The binder covers a largely nonpolar patch on ribonuclease VapC from Verrucomicrobiota: one face of an alanine-rich helix, the loop and strand that follow it, and a nearby tyrosine and tryptophan. It is a 65-residue minibinder that lays two helices across this surface. However believable they seem, all structures and binding effects here are computed, not measured.

Target sequence: MSSDVRFLDSSVVIRHFREGGSVSKRLESFAGLYLSSVALGELYSGANRSARPAENLAQIAAFITGVTIIVVDAETAKHYGQISAQLAAQGTPIPQNDLWIAACARQWGLTLATTDPHYTRIAGLSYEMW

Starting binder: MSEKEKQRALDEIKLKHLQDNLVTVKELRESAEEEGADESVIEFIKSIIKLIRKLIKETKEKLAQ

Predicted starting complex, target first:
């Protein structure tokens, strides 16, 4: 069964929360949405540091109800190691959390929706710029 | 892993996530009530709980096929 699904990084989720509009409508068009526990951690960090933590945590709770959370496991670590070595050889490092998010998306063969061009450097990753 | 096997594994992960999220959101509701949050925020959180229960049921039915 092939369905139109997307794996999200935190940048796309933040845009959904702040902008709504076309980003939100585009998210609604997919049959399934996925988010790594690493990206979720970034969202929780932002909410807990914000002026309105309870309100922002409720917003996150609502959002992740319609999203499947993918946790990091030993297989993710294998992808991480491969990507890390590739980027080091290229001299093109990316932030550590982005590397974990990419490893999760690649592990499951899911297309990563992102606003960050860092991911274009990673071999074997399907990505879509938003 | 086959595409069918991958999709089933992702659905099992989804079910686990929904069950964990239900616990978290119930805790969020209790905390919001203890802190005297506005009734509209509390009702919103309650609606999320209702949605999670619906999705758990639907996901279990899908996995039973």
């Amino acid at each position: 069964m092939s369905s139109d699904v997307r794996f999200l990084d935190s940048s796309v989720v933040i845009r959904h929360f702040r902008e709504g509009g076309s980003v939100s409508k585009r998210l609604e068009s997919f049959a399934g949405l996925y988010l790594s526990s690493v990206a979720l951690g970034e969202l929780y960090s932002g909410a807990n540091r914000s002026a309105r933590p309870a309100e922002n945590l409720a917003q996150i709770a609502a959002f992740i109800t319609g999203v499947t959370i993918i946790v990091v496991d030993a297989e993710t670590a294998k992808h991480y190691g491969q990507i890390s070595a590739q980027l080091a050889a290229q001299g093109t490092p990316i932030p550590q959390n982005d590397l974990w998010i990419a490893a999760c998306a690649r592990q499951w063969g899911l297309t990563l929706a992102t606003t960050d061009p860092h991911y274009t450097r990673i071999a074997g990753l399907s990505y879509e710029m938003w | 892993m086959s595409e069918k096997e991958k999709q089933r594994a992702l659905d099992e992960i989804k079910l686990k996530h929904l069950q964990d999220n239900l616990v978290t959101v119930k805790e969020l509701r209790e905390s919001a009530e203890e802190e005297g949050a506005d009734e509209s925020v509390i009702e919103f959180i309650k609606s999320i709980i209702k949605l999670i229960r619906k999705l758990i049921k639907e996901t279990k039915e899908k996995l039973a096929q």

Each design makes one or two swaps in the baseline, the best binder so far, and is compared with it.

In the binder's first helix, Lys14 rests on target Thr68; in its second, Val41 has no stable contact. Does K14R with V41L impair binding?

Prediction: No, it improves binding greatly, and both swaps enter the baseline. Arg14 keeps Thr68 and hydrogen-bonds to the target backbone at Thr65 and Val67, while Leu41 reaches target Ala54 and Glu55. Both longer side chains plausibly help, but their shares cannot be separated.

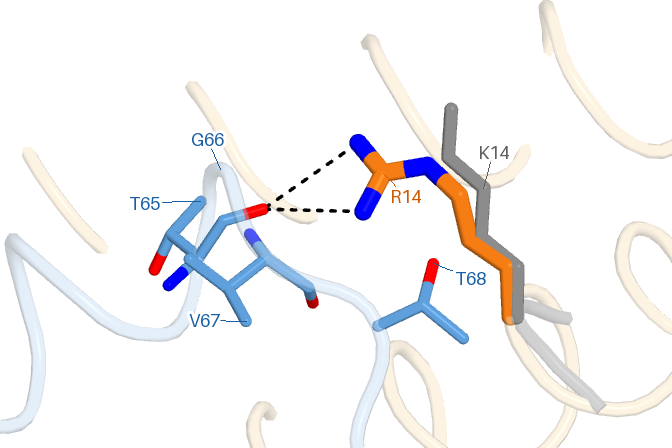
K14R near target Thr65, Val67 and Thr68, with the old side chain gray, the new one orange and target residues blue. Here and below, any dashes link polar atoms that lie close in one sampled model; the text goes by what most predictions agree on, which may be fewer bonds.

Binder Lys6, in the first helix, lies against target Trp108 and hydrogen-bonds to its backbone. By your best estimate, does K6L strengthen, weaken or preserve binding?

Prediction: Weakens, by this estimate. Leu6 touches target Trp108 and Met1, but its side chain cannot donate a hydrogen bond, which probably explains the loss.

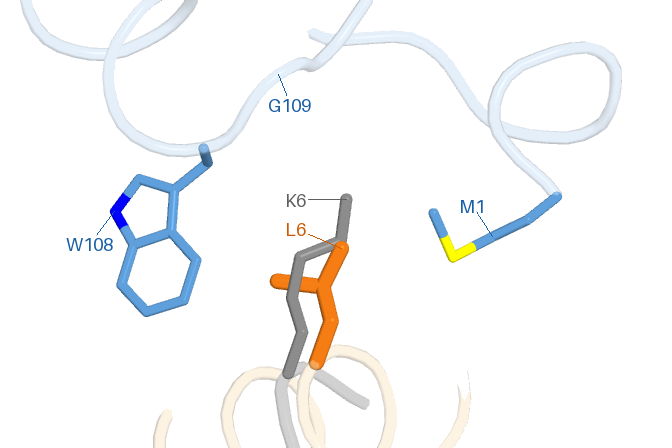
K6L beside target Met1, Trp108 and Gly109.

Binder Val25, in the first helix, only grazes target Ala61. Would you expect V25Y to help the binder engage?

Prediction: No, it should hinder engagement severely. No reliable bound arrangement emerges, so the new contacts are unknown. A tyrosine ring may be too large for the space against the target helix.

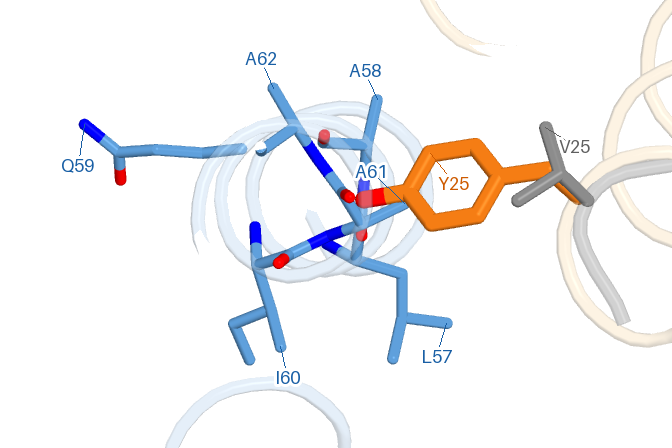
V25Y, overlaid on the earlier design's pose, near target Leu57, Ala58 and Ala61.

Binder Gln7, in the first helix, brushes target Met1 and Tyr34. If the budget covers only designs that improve binding, does Q7M qualify?

Prediction: It doesn't; computed binding is about flat. Met7 finds no lasting contact, suggesting that this position contributes little.

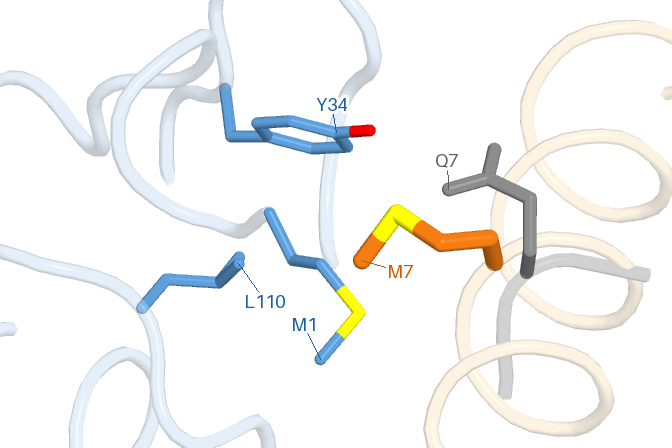
Q7M near target Met1, Tyr34 and Leu110.

Binder Ile13, in the first helix, sits against target Thr68, Ile70 and Trp108. Does I13H impair binding?

Prediction: No; binding is left essentially intact. His13 keeps Ile70 and Trp108 but loses Thr68. Since a more polar ring serves as well, the isoleucine's hydrophobic packing seems dispensable.

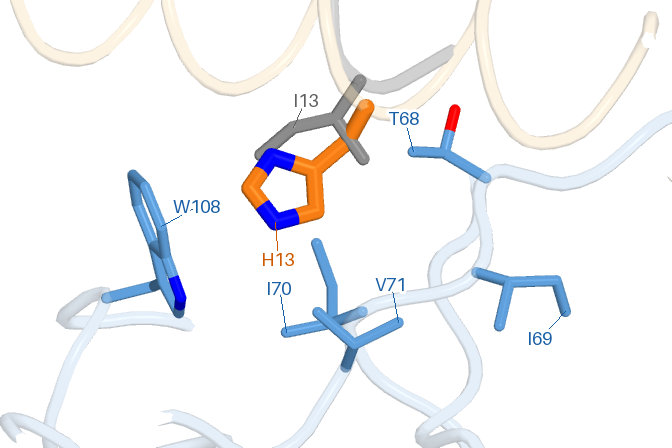
I13H beside target Thr68, Ile70 and Trp108.

Binder Gln7 skims target Met1 and Tyr34, and binder Val25 skims target Ala61. What is your estimate for Q7E with V25I: stronger, weaker or unchanged binding?

Prediction: Much weaker. Glu7 only grazes Met1. Ile25 now presses on Ala61, but binder Ile48 loses that same alanine, and Arg14 loses its bond to target Val67. Crowding at position 25 would fit the tyrosine result, though the new charge at position 7 may also contribute.

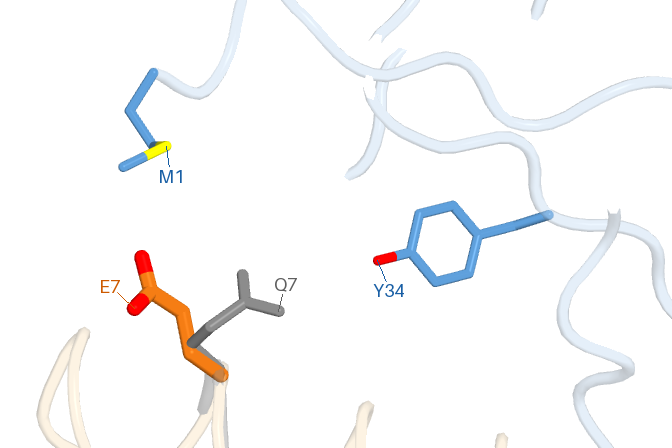
Q7E near target Met1 and Tyr34.

Binder Lys6 both touches and hydrogen-bonds to target Trp108, while neighboring Gln7 lightly meets target Met1 and Tyr34. Should K6W with Q7F help engagement?

Prediction: No, it should hinder it. Trp6 lies on Trp108 and Phe7 on Met1, but the backbone hydrogen bond is gone. That echoes K6L, although the two swaps cannot be judged apart.

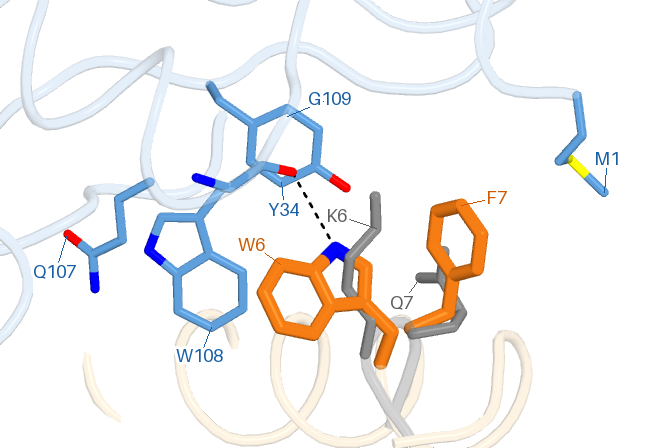
K6W and Q7F near target Met1, Tyr34 and Trp108.

In the baseline, binder His17, midway along the first helix, contacts target Ile69. With a budget only for better binders, does H17F qualify?

Prediction: It doesn't; binding stays roughly level. Phe17 touches both Ile64 and Ile69 of the target, while binder Asn21 loses its hydrogen bond to target Thr65. The gain and loss may cancel.

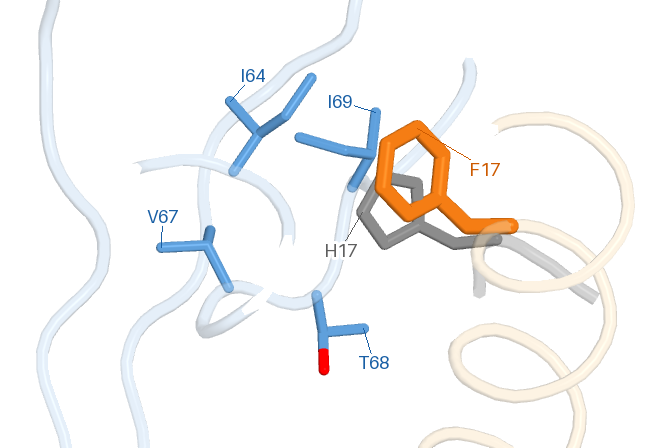
H17F beside target Ile64, Val67 and Ile69.

Binder Leu28, late in the first helix, covers target Leu57 and Ala58; Leu55, in the second, now just grazes target Thr65. Does L28F with L55R impair binding?

Prediction: Yes, binding is badly impaired. Phe28 holds no stable contact, and Arg55 still only grazes Thr65. Binder Ile45 also loses target Ala58, and Asn21 its bond to Thr65. A poorly fitting ring at position 28 is a plausible cause, but the arginine cannot be excluded.

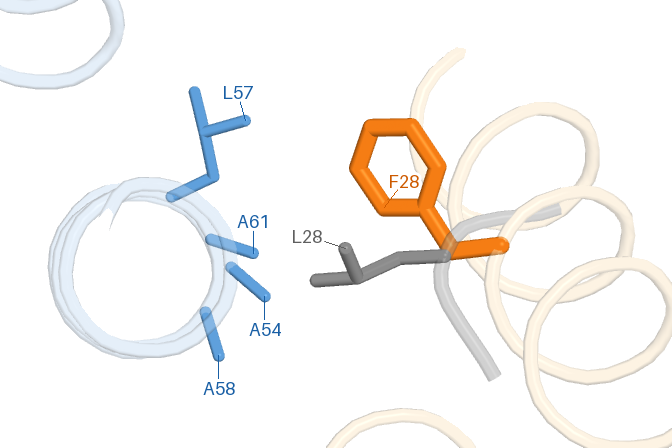
L28F near target Ala54, Leu57, Ala58 and Ala61.

Binder His17 meets target Ile69, and Ile48, in the second helix, covers target Ala61 and Ala62. Would you estimate that H17W with I48E strengthens, weakens or preserves binding?

Prediction: Weakens it sharply, by this estimate. Trp17 spreads over target Leu40, Ile64 and Ile69, while Glu48 keeps only Ala62. Placing a carboxylate against alanine methyl groups is probably costly, though the bulky tryptophan may share the blame.

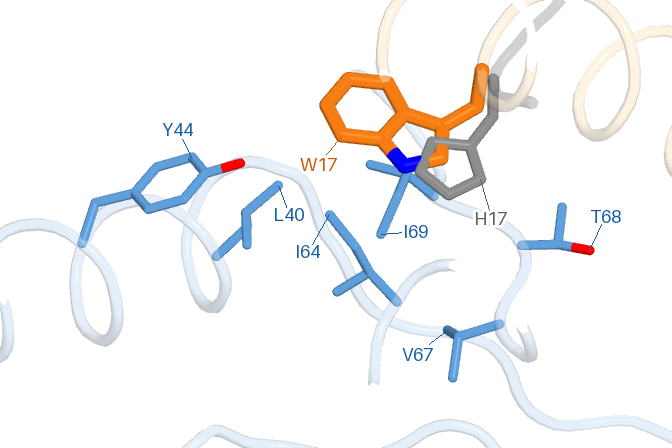
H17W among target Leu40, Tyr44, Ile64 and Ile69.

In the first helix, binder Leu10 lies against target Tyr34 and Trp108, and Asn21 touches target Ile64 and hydrogen-bonds to Thr65. Would you expect L10N with N21F to help?

Prediction: No, it should hinder engagement greatly. Asn10 scarcely reaches Tyr34, and binder Lys6 and Ala9 both come away from Trp108. Phe21 keeps Ile64 but cannot bond to Thr65. Either the lost nonpolar anchor or the lost hydrogen bond could be responsible, or both.

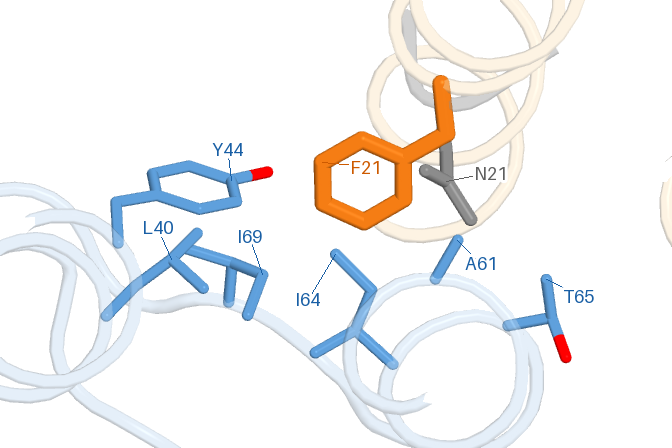
N21F near target Ala61, Ile64 and Thr65.

Binder His17 rests on target Ile69. Does H17I earn a place in a budget reserved for improved binding?

Prediction: It doesn't; binding goes far down. Ile17 keeps Ile69, but binder Asn21 loses its bond to target Thr65, Ile48 loses Ala61, and Leu51 loses Thr65. Since phenylalanine is tolerated, shape is the likelier problem than polarity: a branched side chain may seat the helices differently from a flat ring.

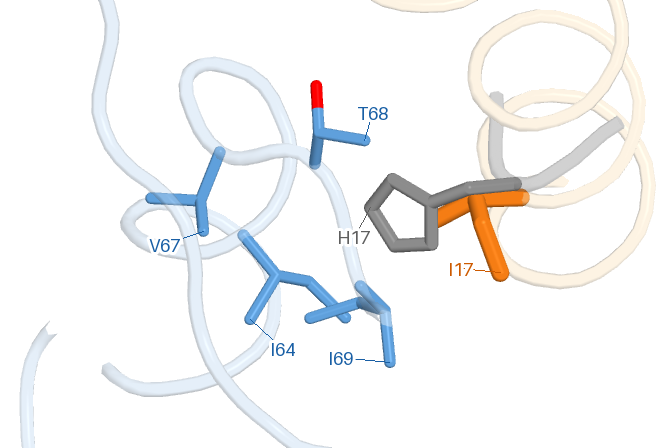
H17I beside target Ile64, Val67 and Ile69.

Binder Ile13 contacts target Thr68, Ile70 and Trp108. Does I13A impair binding?

Prediction: No, it improves binding, and Ala13 joins the baseline. The alanine only brushes target Thr68 and Ile69, so contacts do not explain the gain. Alanine favors helices more than isoleucine or histidine does, and its small size may let the helix settle against the target strand.

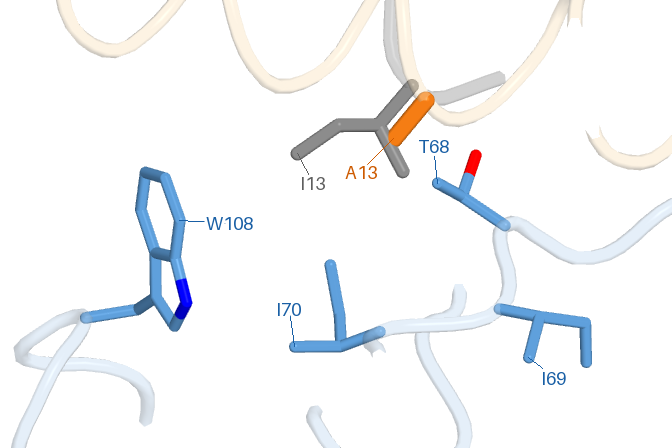
I13A near target Thr68, Ile69, Ile70 and Trp108.

In this baseline, binder Asn21 touches target Ile64. What is your best estimate for N21H: does it strengthen, weaken or preserve binding?

Prediction: Strengthens, by this estimate, and His21 is carried forward. It lies against target Ala61, Ile64 and Thr65, hydrogen-bonding to Thr65 and the Ala61 backbone. Binder His17 also gains a bond to the backbone of target Val67. A compact ring with two nitrogens seems suited to a site offering both nonpolar surface and polar partners.

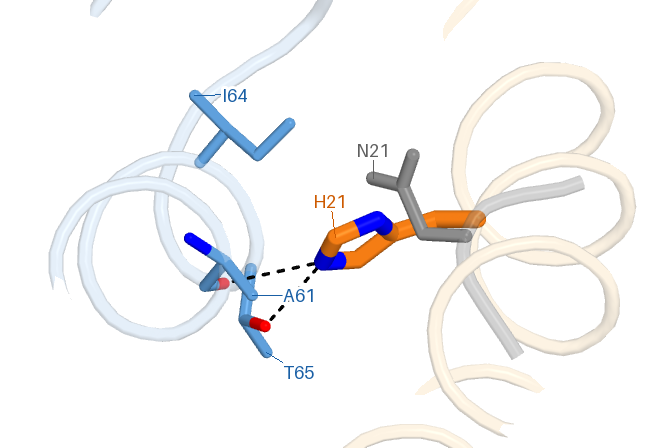
N21H beside target Ala61, Ile64 and Thr65.

Binder Arg14 rests on target Thr68 and hydrogen-bonds to the backbone at Thr65 and Val67. Would you expect R14E to help the binder engage?

Prediction: No, it should hinder engagement severely. Glu14 keeps Thr68 but loses both bonds, and a new contact between binder Leu55 and Thr65 does not compensate. The carbonyl oxygens exposed at the end of the target helix probably welcome a positive donor and repel a carboxylate.

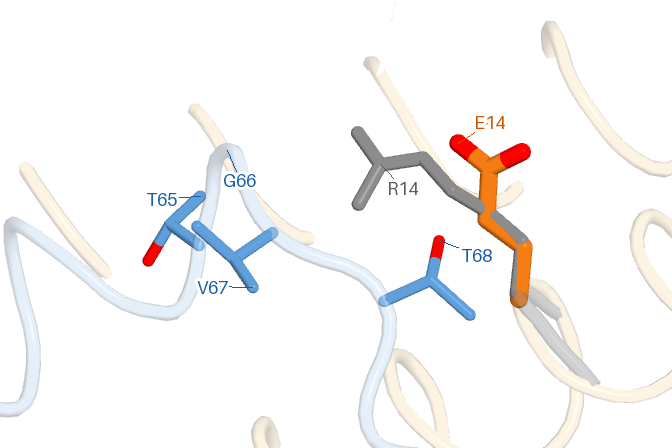
R14E near target Thr65, Gly66, Val67 and Thr68.

Binder His21 touches target Ala61, Ile64 and Thr65, bonding to Thr65 and the Ala61 backbone. If only gains in binding are funded, does H21Y qualify?

Prediction: It doesn't; binding drops steeply. Tyr21 retains Ile64 and both interactions with Ala61 but loses Thr65 entirely, and binder Leu55 replaces Leu51 against that threonine. The longer ring apparently cannot serve both polar partners at once.

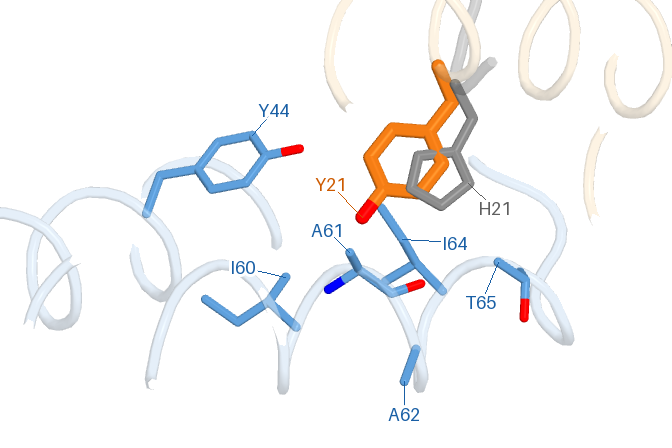
H21Y among target Tyr44, Ala61, Ile64 and Thr65.

Binder Lys6 still lies along target Trp108 and bonds to its backbone. Does K6E impair binding?

Prediction: Yes, binding is impaired. Glu6 hardly reaches Trp108 and makes no hydrogen bond to it. Leucine, tryptophan and glutamate all lose that bond here, which suggests that the lysine's amino group matters.

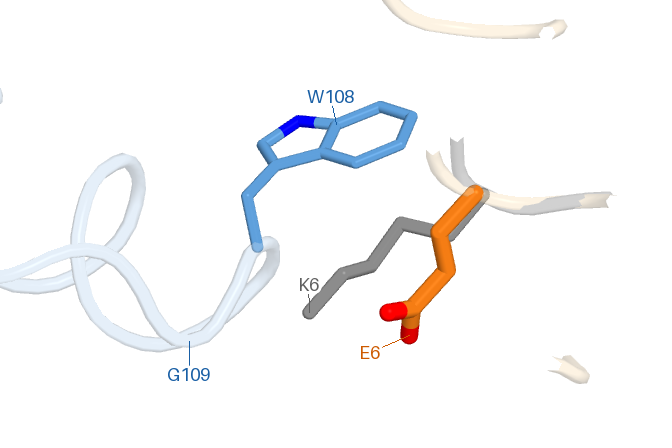
K6E beside target Trp108 and Gly109.

Binder His21 spans target Ala61, Ile64 and Thr65, while binder Leu55 only skims Thr65. By your estimate, does H21N with L55D strengthen, weaken or preserve binding?

Prediction: Weakens, by this estimate. Asn21 touches Ile64 and bonds to Thr65 but gives up Ala61, and binder His17 loses its bond to target Val67. Asp55 remains marginal at the interface. Undoing N21H could account for the decline, though the aspartate's effect is not isolated.

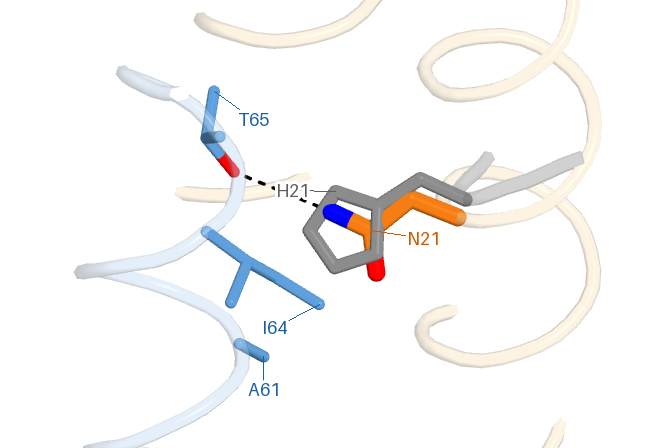
H21N near target Ala61, Ile64 and Thr65.

The best design overall carries I13A, K14R, N21H and V41L. It has a confidently modelled interface and is predicted to bind far better than the starting binder.

Final binder: MSEKEKQRALDEARLKHLQDHLVTVKELRESAEEEGADESLIEFIKSIIKLIRKLIKETKEKLAQ

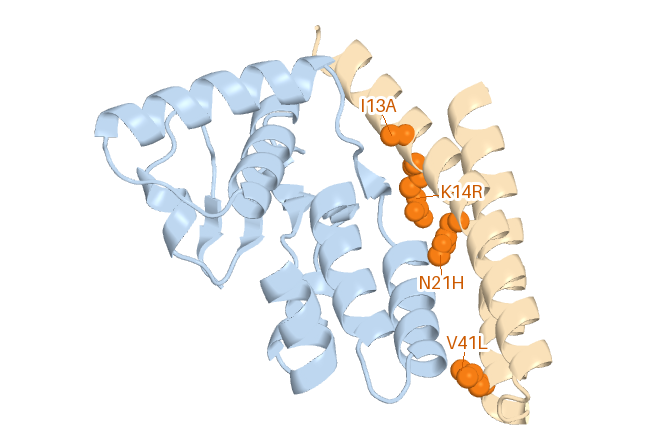
The final complex, with the target pale blue, the binder pale orange and side chains that differ from the start as orange spheres.

The predictions favor hydrogen-bond donors facing the target's exposed backbone: binder Lys6 at Trp108, Arg14 at Thr65 and Val67, and His21 at Ala61, where it also bonds to Thr65. Position 17 suits a modest flat ring against target Ile64 and Ile69, either histidine or phenylalanine when tested with Asn21. Alanine is preferred at position 13.

Around these, the models favor nonpolar cover. Binder Ala9 and Leu10 meet target Trp108, with Leu10 also reaching Tyr34. Binder Leu28, Leu41, Phe44, Ile45, Ile48, Leu51 and Ile52 line the target helix from Ala54 to Thr65, though none is tested alone.

The predictions argue against glutamate at positions 6 and 14, leucine at 6, isoleucine at 17, and tyrosine at 21 or 25. Less certainly, because the evidence comes from paired swaps, they discourage polar residues at 10 and 48, and even a little extra bulk at 25 or 28.